Scientist: The target is a DUF892 family protein from Bradyrhizobium: MSRSVELIVEGYVRLNDRDALEGILTHRQDLLRQLVAVTGVDPKQAIAQVSEEITIIEAGLATLVPE

The starting minibinder is: SEEELERRLYSKIAEDQHILLDAYLKAAKSGETELAEKVDEAYQKAGATASELLAAGKSPVAIIKAVSSDLEEIVKEVEARQ

Every structure and binding outcome here is a computed prediction, not a measurement.

The first design carries Y43Q. The binder's Tyr43, in helix 2, hydrogen-bonds to target Arg28 and Glu53 and rests against the latter. What does the edit do to affinity?

Colleague: Nothing meaningful; predicted affinity holds steady. Gln43 instead meets target Met1, with a backbone hydrogen bond. Binder Ala28 and Ile64 gain contacts with target Val41 and Leu7, while binder Gln44 loses its bond to target Gln49. Gains may offset losses. The starting design remains our reference, the one we edit and compare against.

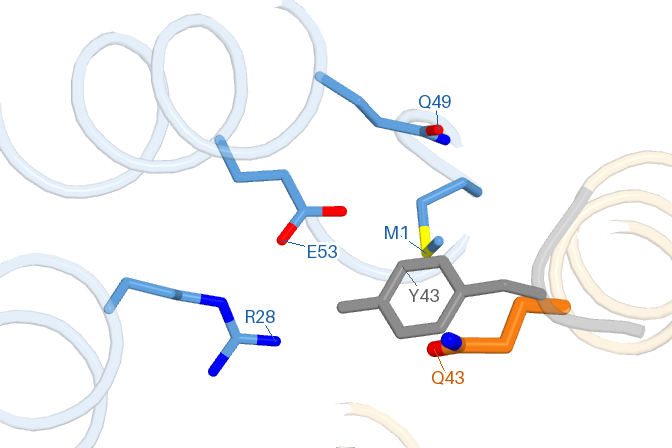
Y43Q is shown with target Met1, Arg28, Gln49 and Glu53 in blue, the old side chain in gray and the new one in orange. The close-ups each come from a single predicted structure, whose polar contacts are dashed; the text follows the consensus of the predictions, so the two can differ.

Scientist: Binder Leu71, in helix 3, has no lasting contact with the target. Would L71V make a poorer binder?

Colleague: No, it is predicted to be about as good as before. Valine also stays clear of the target, which probably explains why. The reference stands.

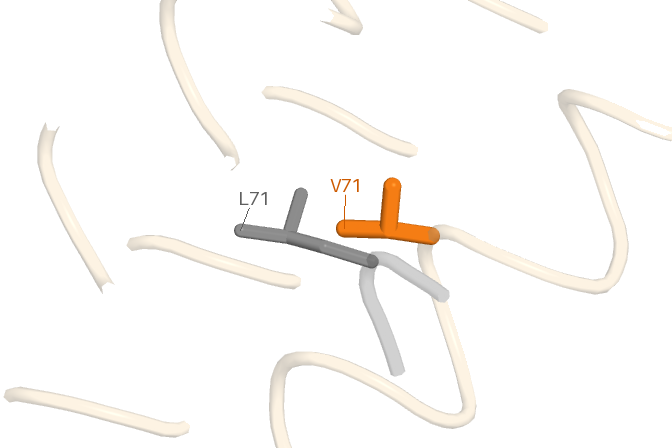
L71V is shown with the old binder laid onto the new pose and no target residue near enough to draw.

Scientist: Binder Leu25, in helix 1, lies against target Leu31, Gln34 and Leu35. Does L25V undermine what the reference does well?

Colleague: No, it keeps pace in the predictions, though it isn't adopted. Valine reaches the same residues, so a smaller hydrophobic side chain seems sufficient for this largely nonpolar patch.

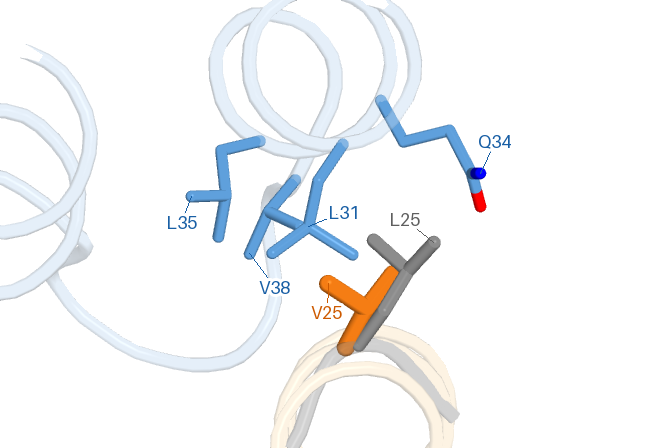
L25V is shown with target Leu31, Gln34, Leu35 and Val38.

Scientist: Binder Ser11, in helix 1, has a backbone hydrogen bond with target Tyr12. Does S11E do anything to binding at all?

Colleague: Not really, it's computed to be neutral. The bond goes and glutamate only grazes Tyr12, suggesting that this bond contributes little. Serine stays.

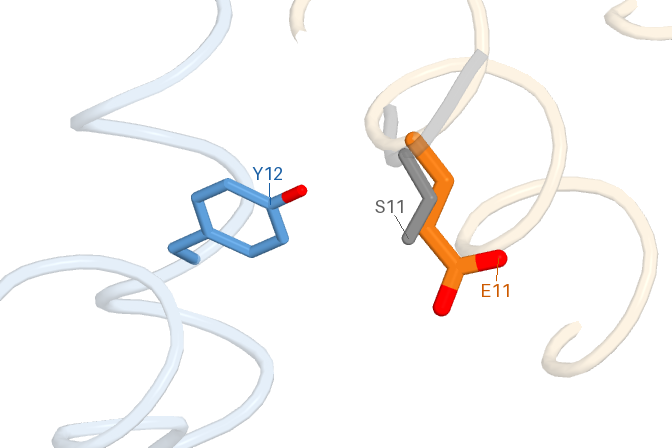
S11E is shown beside target Tyr12.

Scientist: Binder Glu6, early in helix 1, just brushes target Arg14. What does reversing its charge with E6R do to affinity?

Colleague: Predicted affinity hardly moves, so the reference is unchanged. Arg6 puts a positive charge near target Arg14, which loses its hydrogen bond to binder Tyr10. Like charges repel, but long, flexible side chains may soften the cost.

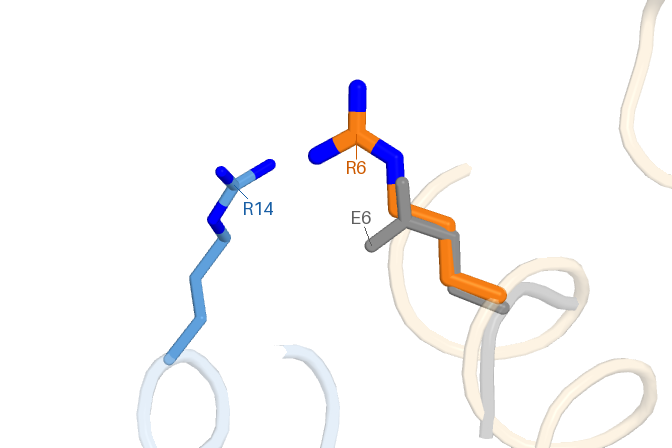
E6R is shown beside target Arg14.

Scientist: Binder Leu20, in helix 1, makes no consistent target contact. Suppose L20M were present. Would binding suffer?

Colleague: No, modelled binding is about the same. Methionine finds no steady partner on the target either, so this hydrophobic swap probably leaves the interface alone. We keep leucine.

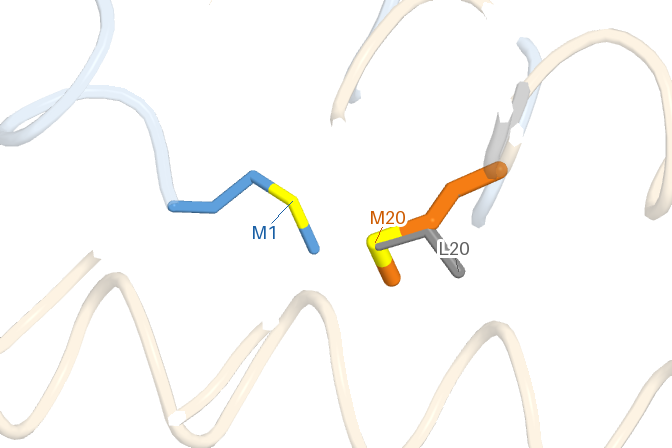
L20M is shown with target Met1.

Scientist: Binder Gln44, in helix 2, hydrogen-bonds to target Gln49. Does Q44E undercut the reference?

Colleague: No, the design is predicted to stay level, without replacing it. Glutamate only skims target Gln45 and Gln49. The lost bond may be worth little because water can satisfy these polar groups instead.

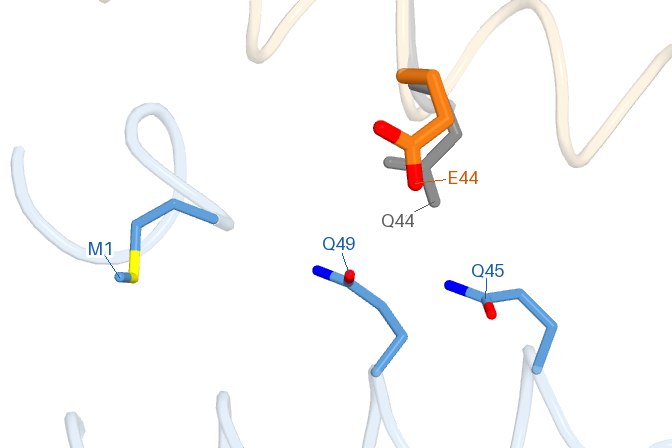
Q44E is shown with target Met1, Gln45 and Gln49.

Scientist: Binder Tyr10, in helix 1, nestles against target Ile8, Gly11, Tyr12 and Leu15, with a backbone hydrogen bond to Tyr12 and another bond to Arg14. Does Y10W affect binding at all?

Colleague: Not appreciably, in the prediction. Tryptophan covers target Leu7, Ile8, Gly11 and Tyr12, giving up Leu15 and the hydrogen bonds. Its broader ring plausibly compensates. Tyrosine stays.

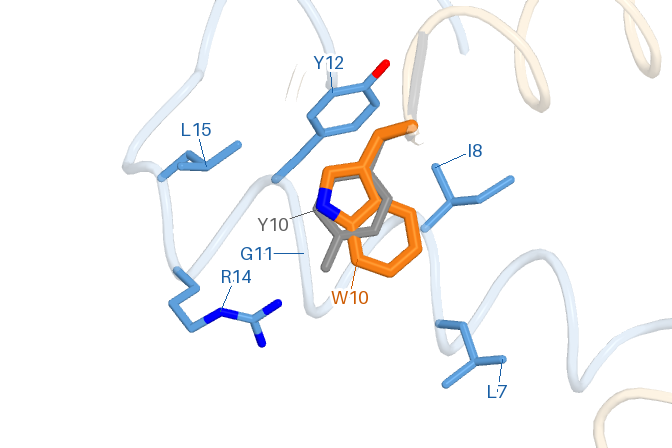
Y10W is shown with target Leu7, Ile8, Gly11, Tyr12, Arg14 and Leu15.

Scientist: Binder Tyr24, in helix 1, leans on target Leu35 and Ala46. How does Y24L change affinity?

Colleague: Computed affinity holds steady, so the edit is set aside. Leucine retains only Ala46, while binder Ala28 shifts from target Val38 to Pro43. The aromatic ring appears dispensable here.

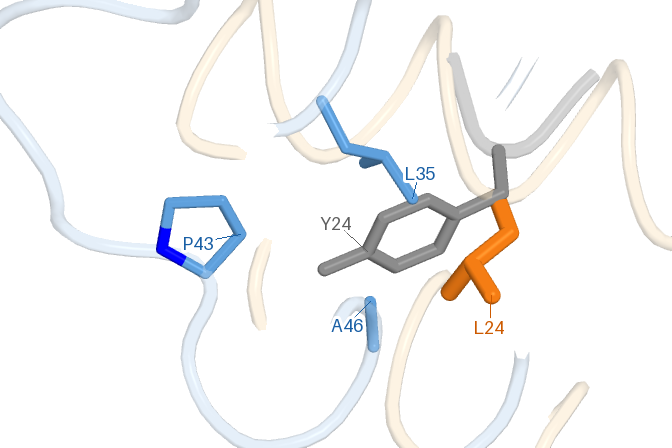
Y24L is shown with target Leu35, Pro43 and Ala46.

Scientist: Back to binder Gln44 and its bond to target Gln49. Would Q44F give a poorer binder?

Colleague: No, it's expected to be about as good. Phenylalanine cannot make that bond and only brushes target Met1. As with glutamate, the bond looks optional. The reference stands.

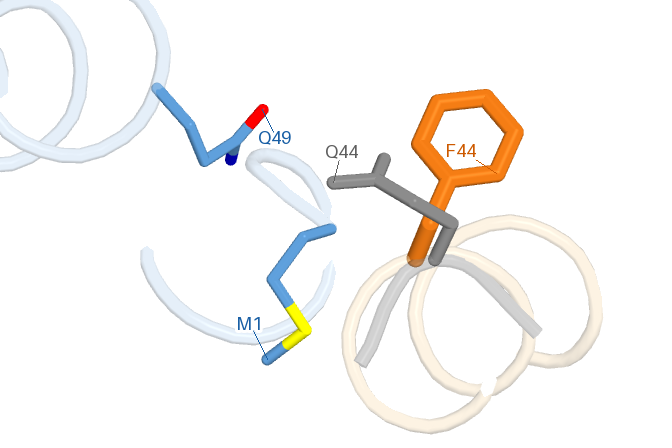
Q44F is shown with target Met1 and Gln49.

Scientist: Binder Leu21, in helix 1, sits against target His27, Arg28 and Leu31. Does L21V undermine what the reference does well?

Colleague: Yes, predicted binding is far worse, so leucine stays. Valine keeps His27 and Leu31 but loses Arg28, and a new bond from binder Gln44 to the backbone of target Met1 doesn't rescue it. Leucine's extra reach probably matters for filling this site.

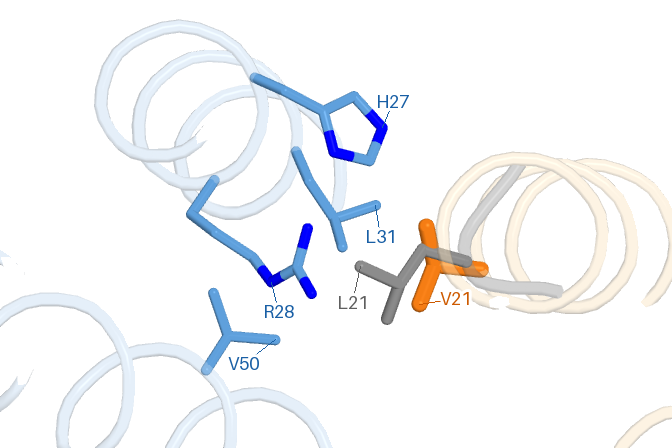
L21V is shown with target His27, Arg28, Leu31 and Val50.

Scientist: Binder Lys29, late in helix 1, hydrogen-bonds to target Gln34. Does K29N do anything to binding?

Colleague: Not really, it's predicted to be neutral and isn't kept. The shorter asparagine loses the bond and lightly touches target Val38. This peripheral bond seems to add little.

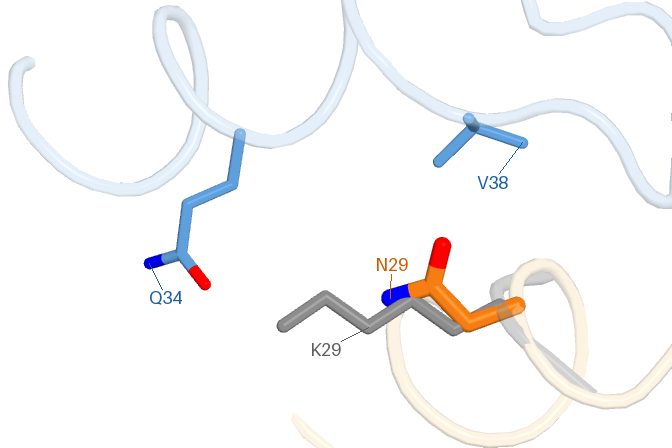
K29N is shown with target Gln34 and Val38.

Scientist: Back to binder Leu21, against target His27, Arg28 and Leu31. What does L21A do to affinity?

Colleague: It lowers predicted affinity, so we keep leucine. Alanine holds only Leu31. Both shorter residues lose Arg28, supporting the idea that reach matters, though the contacts don't explain why valine fares worse than alanine.

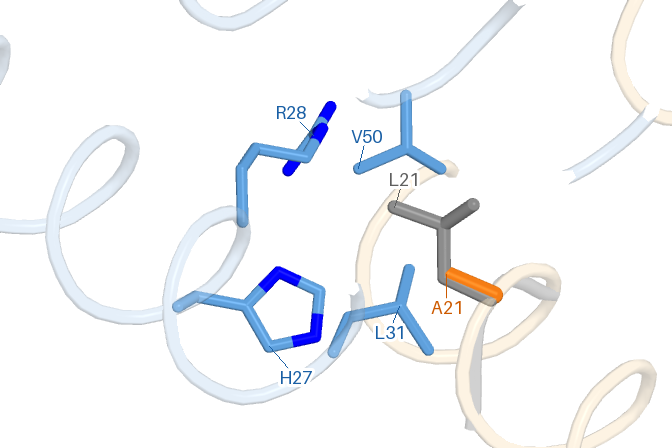
L21A is shown with target His27, Arg28, Leu31 and Val50.

Scientist: Suppose Y43L replaced the binder tyrosine that bonds to target Arg28 and Glu53. Would that design bind more poorly?

Colleague: No, it's modelled to bind about as well. Leucine makes no stable target contact, and binder Gln44 loses its bond to target Gln49. With glutamine also tolerated, the tyrosine's bonds appear inessential. The reference is unchanged.

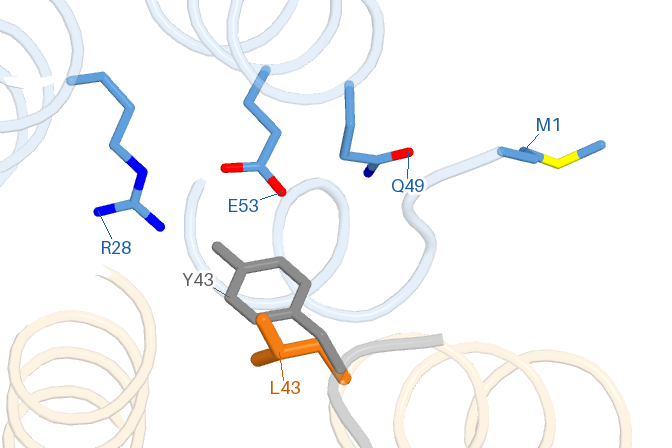
Y43L is shown with target Met1, Arg28, Gln49 and Glu53.

Scientist: Binder Gly31, in a loop, grazes target Val41. Does G31F set the reference back?

Colleague: No, predicted binding keeps pace. Phenylalanine rests on target Gly40, while binder Ala28 trades its contact with target Val38 for a backbone bond to Val41. That looks like an even exchange, and glycine stays.

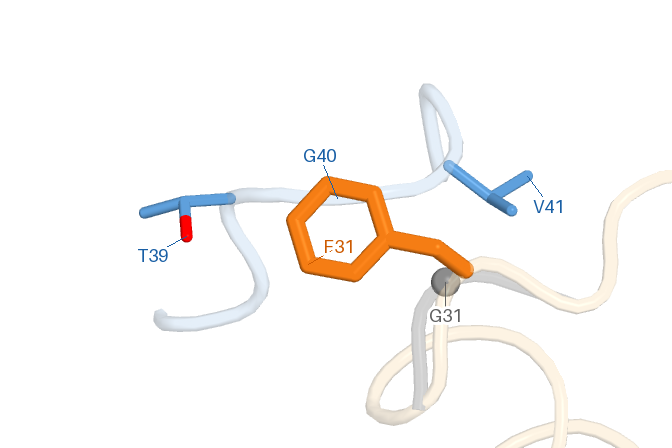
G31F is shown with target Thr39, Gly40 and Val41.

Scientist: Binder Gln17, in helix 1, hydrogen-bonds to target Ser4 and Arg28. Does Q17L do anything to binding at all?

Colleague: Yes, it strengthens predicted binding, and this design becomes the reference. Leucine gives up those bonds and only lightly touches target Ser4, Val5, Ile8 and Arg28. Meanwhile binder Gly47 gains a backbone hydrogen bond with target Ser4, and binder Ile64 meets target Leu7. A nonpolar residue may suit this partly hydrophobic spot and let neighbouring helices settle against the target.

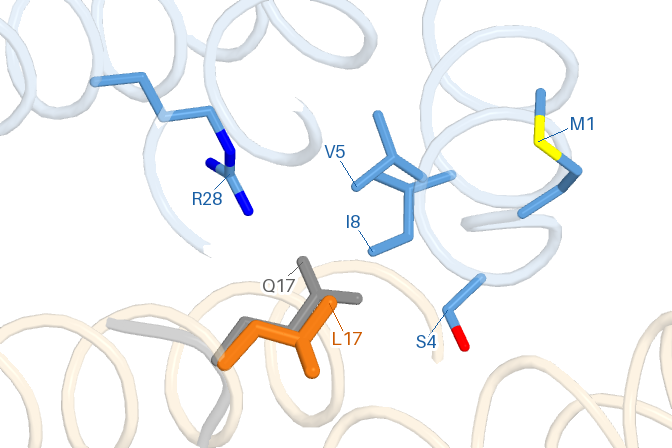
Q17L is shown with target Met1, Ser4, Val5, Ile8 and Arg28.

Scientist: Binder His18, in helix 1, lies against target His27. What does adding H18N do to affinity?

Colleague: It raises predicted affinity, so it joins Q17L in the reference. Asparagine keeps that contact and adds hydrogen bonds to target His27 and Arg28. Its compact amide can both donate and accept, which probably suits this polar pair.

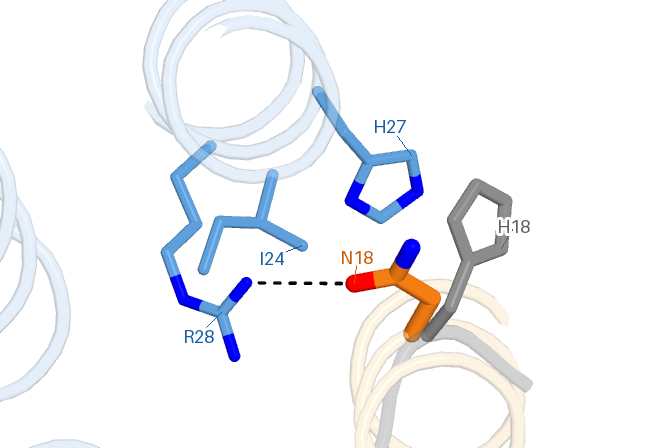
H18N is shown with target Ile24, His27 and Arg28.

Scientist: Binder Gly47, in helix 2, has that backbone bond with target Ser4. Suppose G47D were added. Would the binder become poorer?

Colleague: No, it's predicted to be better, and the edit is kept. Aspartate fits against target Met1 and Ser2 and hydrogen-bonds to Gln49 and to Ser4, including its backbone. Binder Ser11 gains a bond to target Tyr12, while binder Tyr10 loses target Leu7 and Leu15, and binder Ser51 loses target Arg3. Carboxylates suit the exposed backbone amides at the start of a helix, which may outweigh those losses and repulsion from nearby target Glu53.

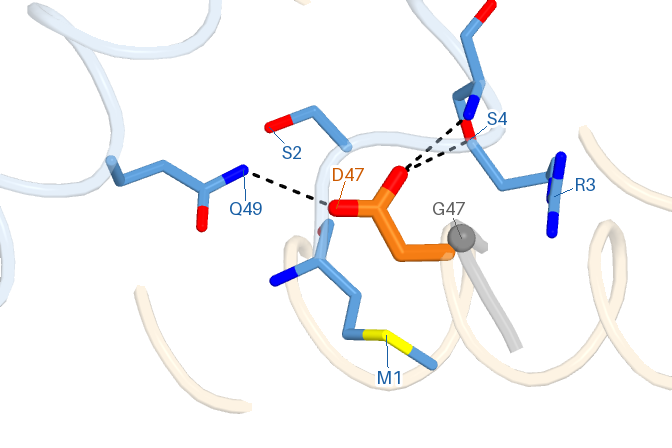
G47D is shown with target Met1, Ser2, Arg3, Ser4 and Gln49.

Scientist: Which design is best overall?

Colleague: The one combining Q17L, H18N and G47D. It is predicted to bind far better than the start, with a confidently modelled interface. Its sequence is: SEEELERRLYSKIAEDLNILLDAYLKAAKSGETELAEKVDEAYQKADATASELLAAGKSPVAIIKAVSSDLEEIVKEVEARQ

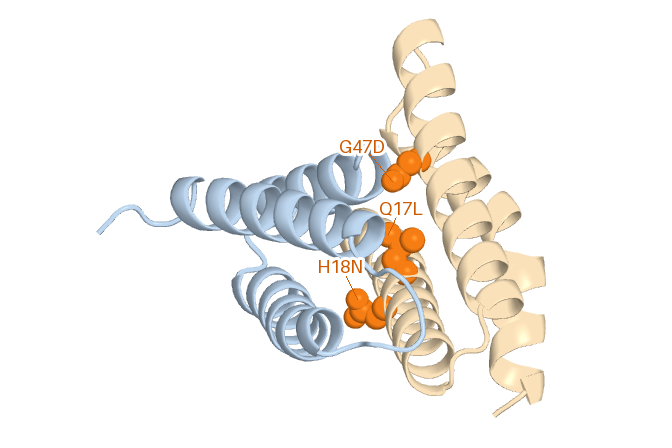
The whole final complex shows the target in pale blue and the binder in pale orange, with side chains that differ from the start as orange spheres.

Scientist: So what does this target want from a binder?

Colleague: The predictions favor a helix that engages target His27 and Arg28, with leucine's reach at binder position 21 and a small hydrogen-bonding amide at 18. They also favor nonpolar leucine at 17, and aspartate at 47 to bond with the start of the target helix around Ser4.

Binder positions 10, 24 and 25 cover hydrophobic patches with some latitude: either aromatic tried serves at 10, and a smaller nonpolar residue suffices at 24 or 25. The original hydrogen bonds from binder positions 11, 29, 43 and 44 seem individually expendable, and added bulk at 31 or 44 brings no predicted gain. The clearest thing to avoid is shortening binder Leu21 so that it no longer reaches target Arg28.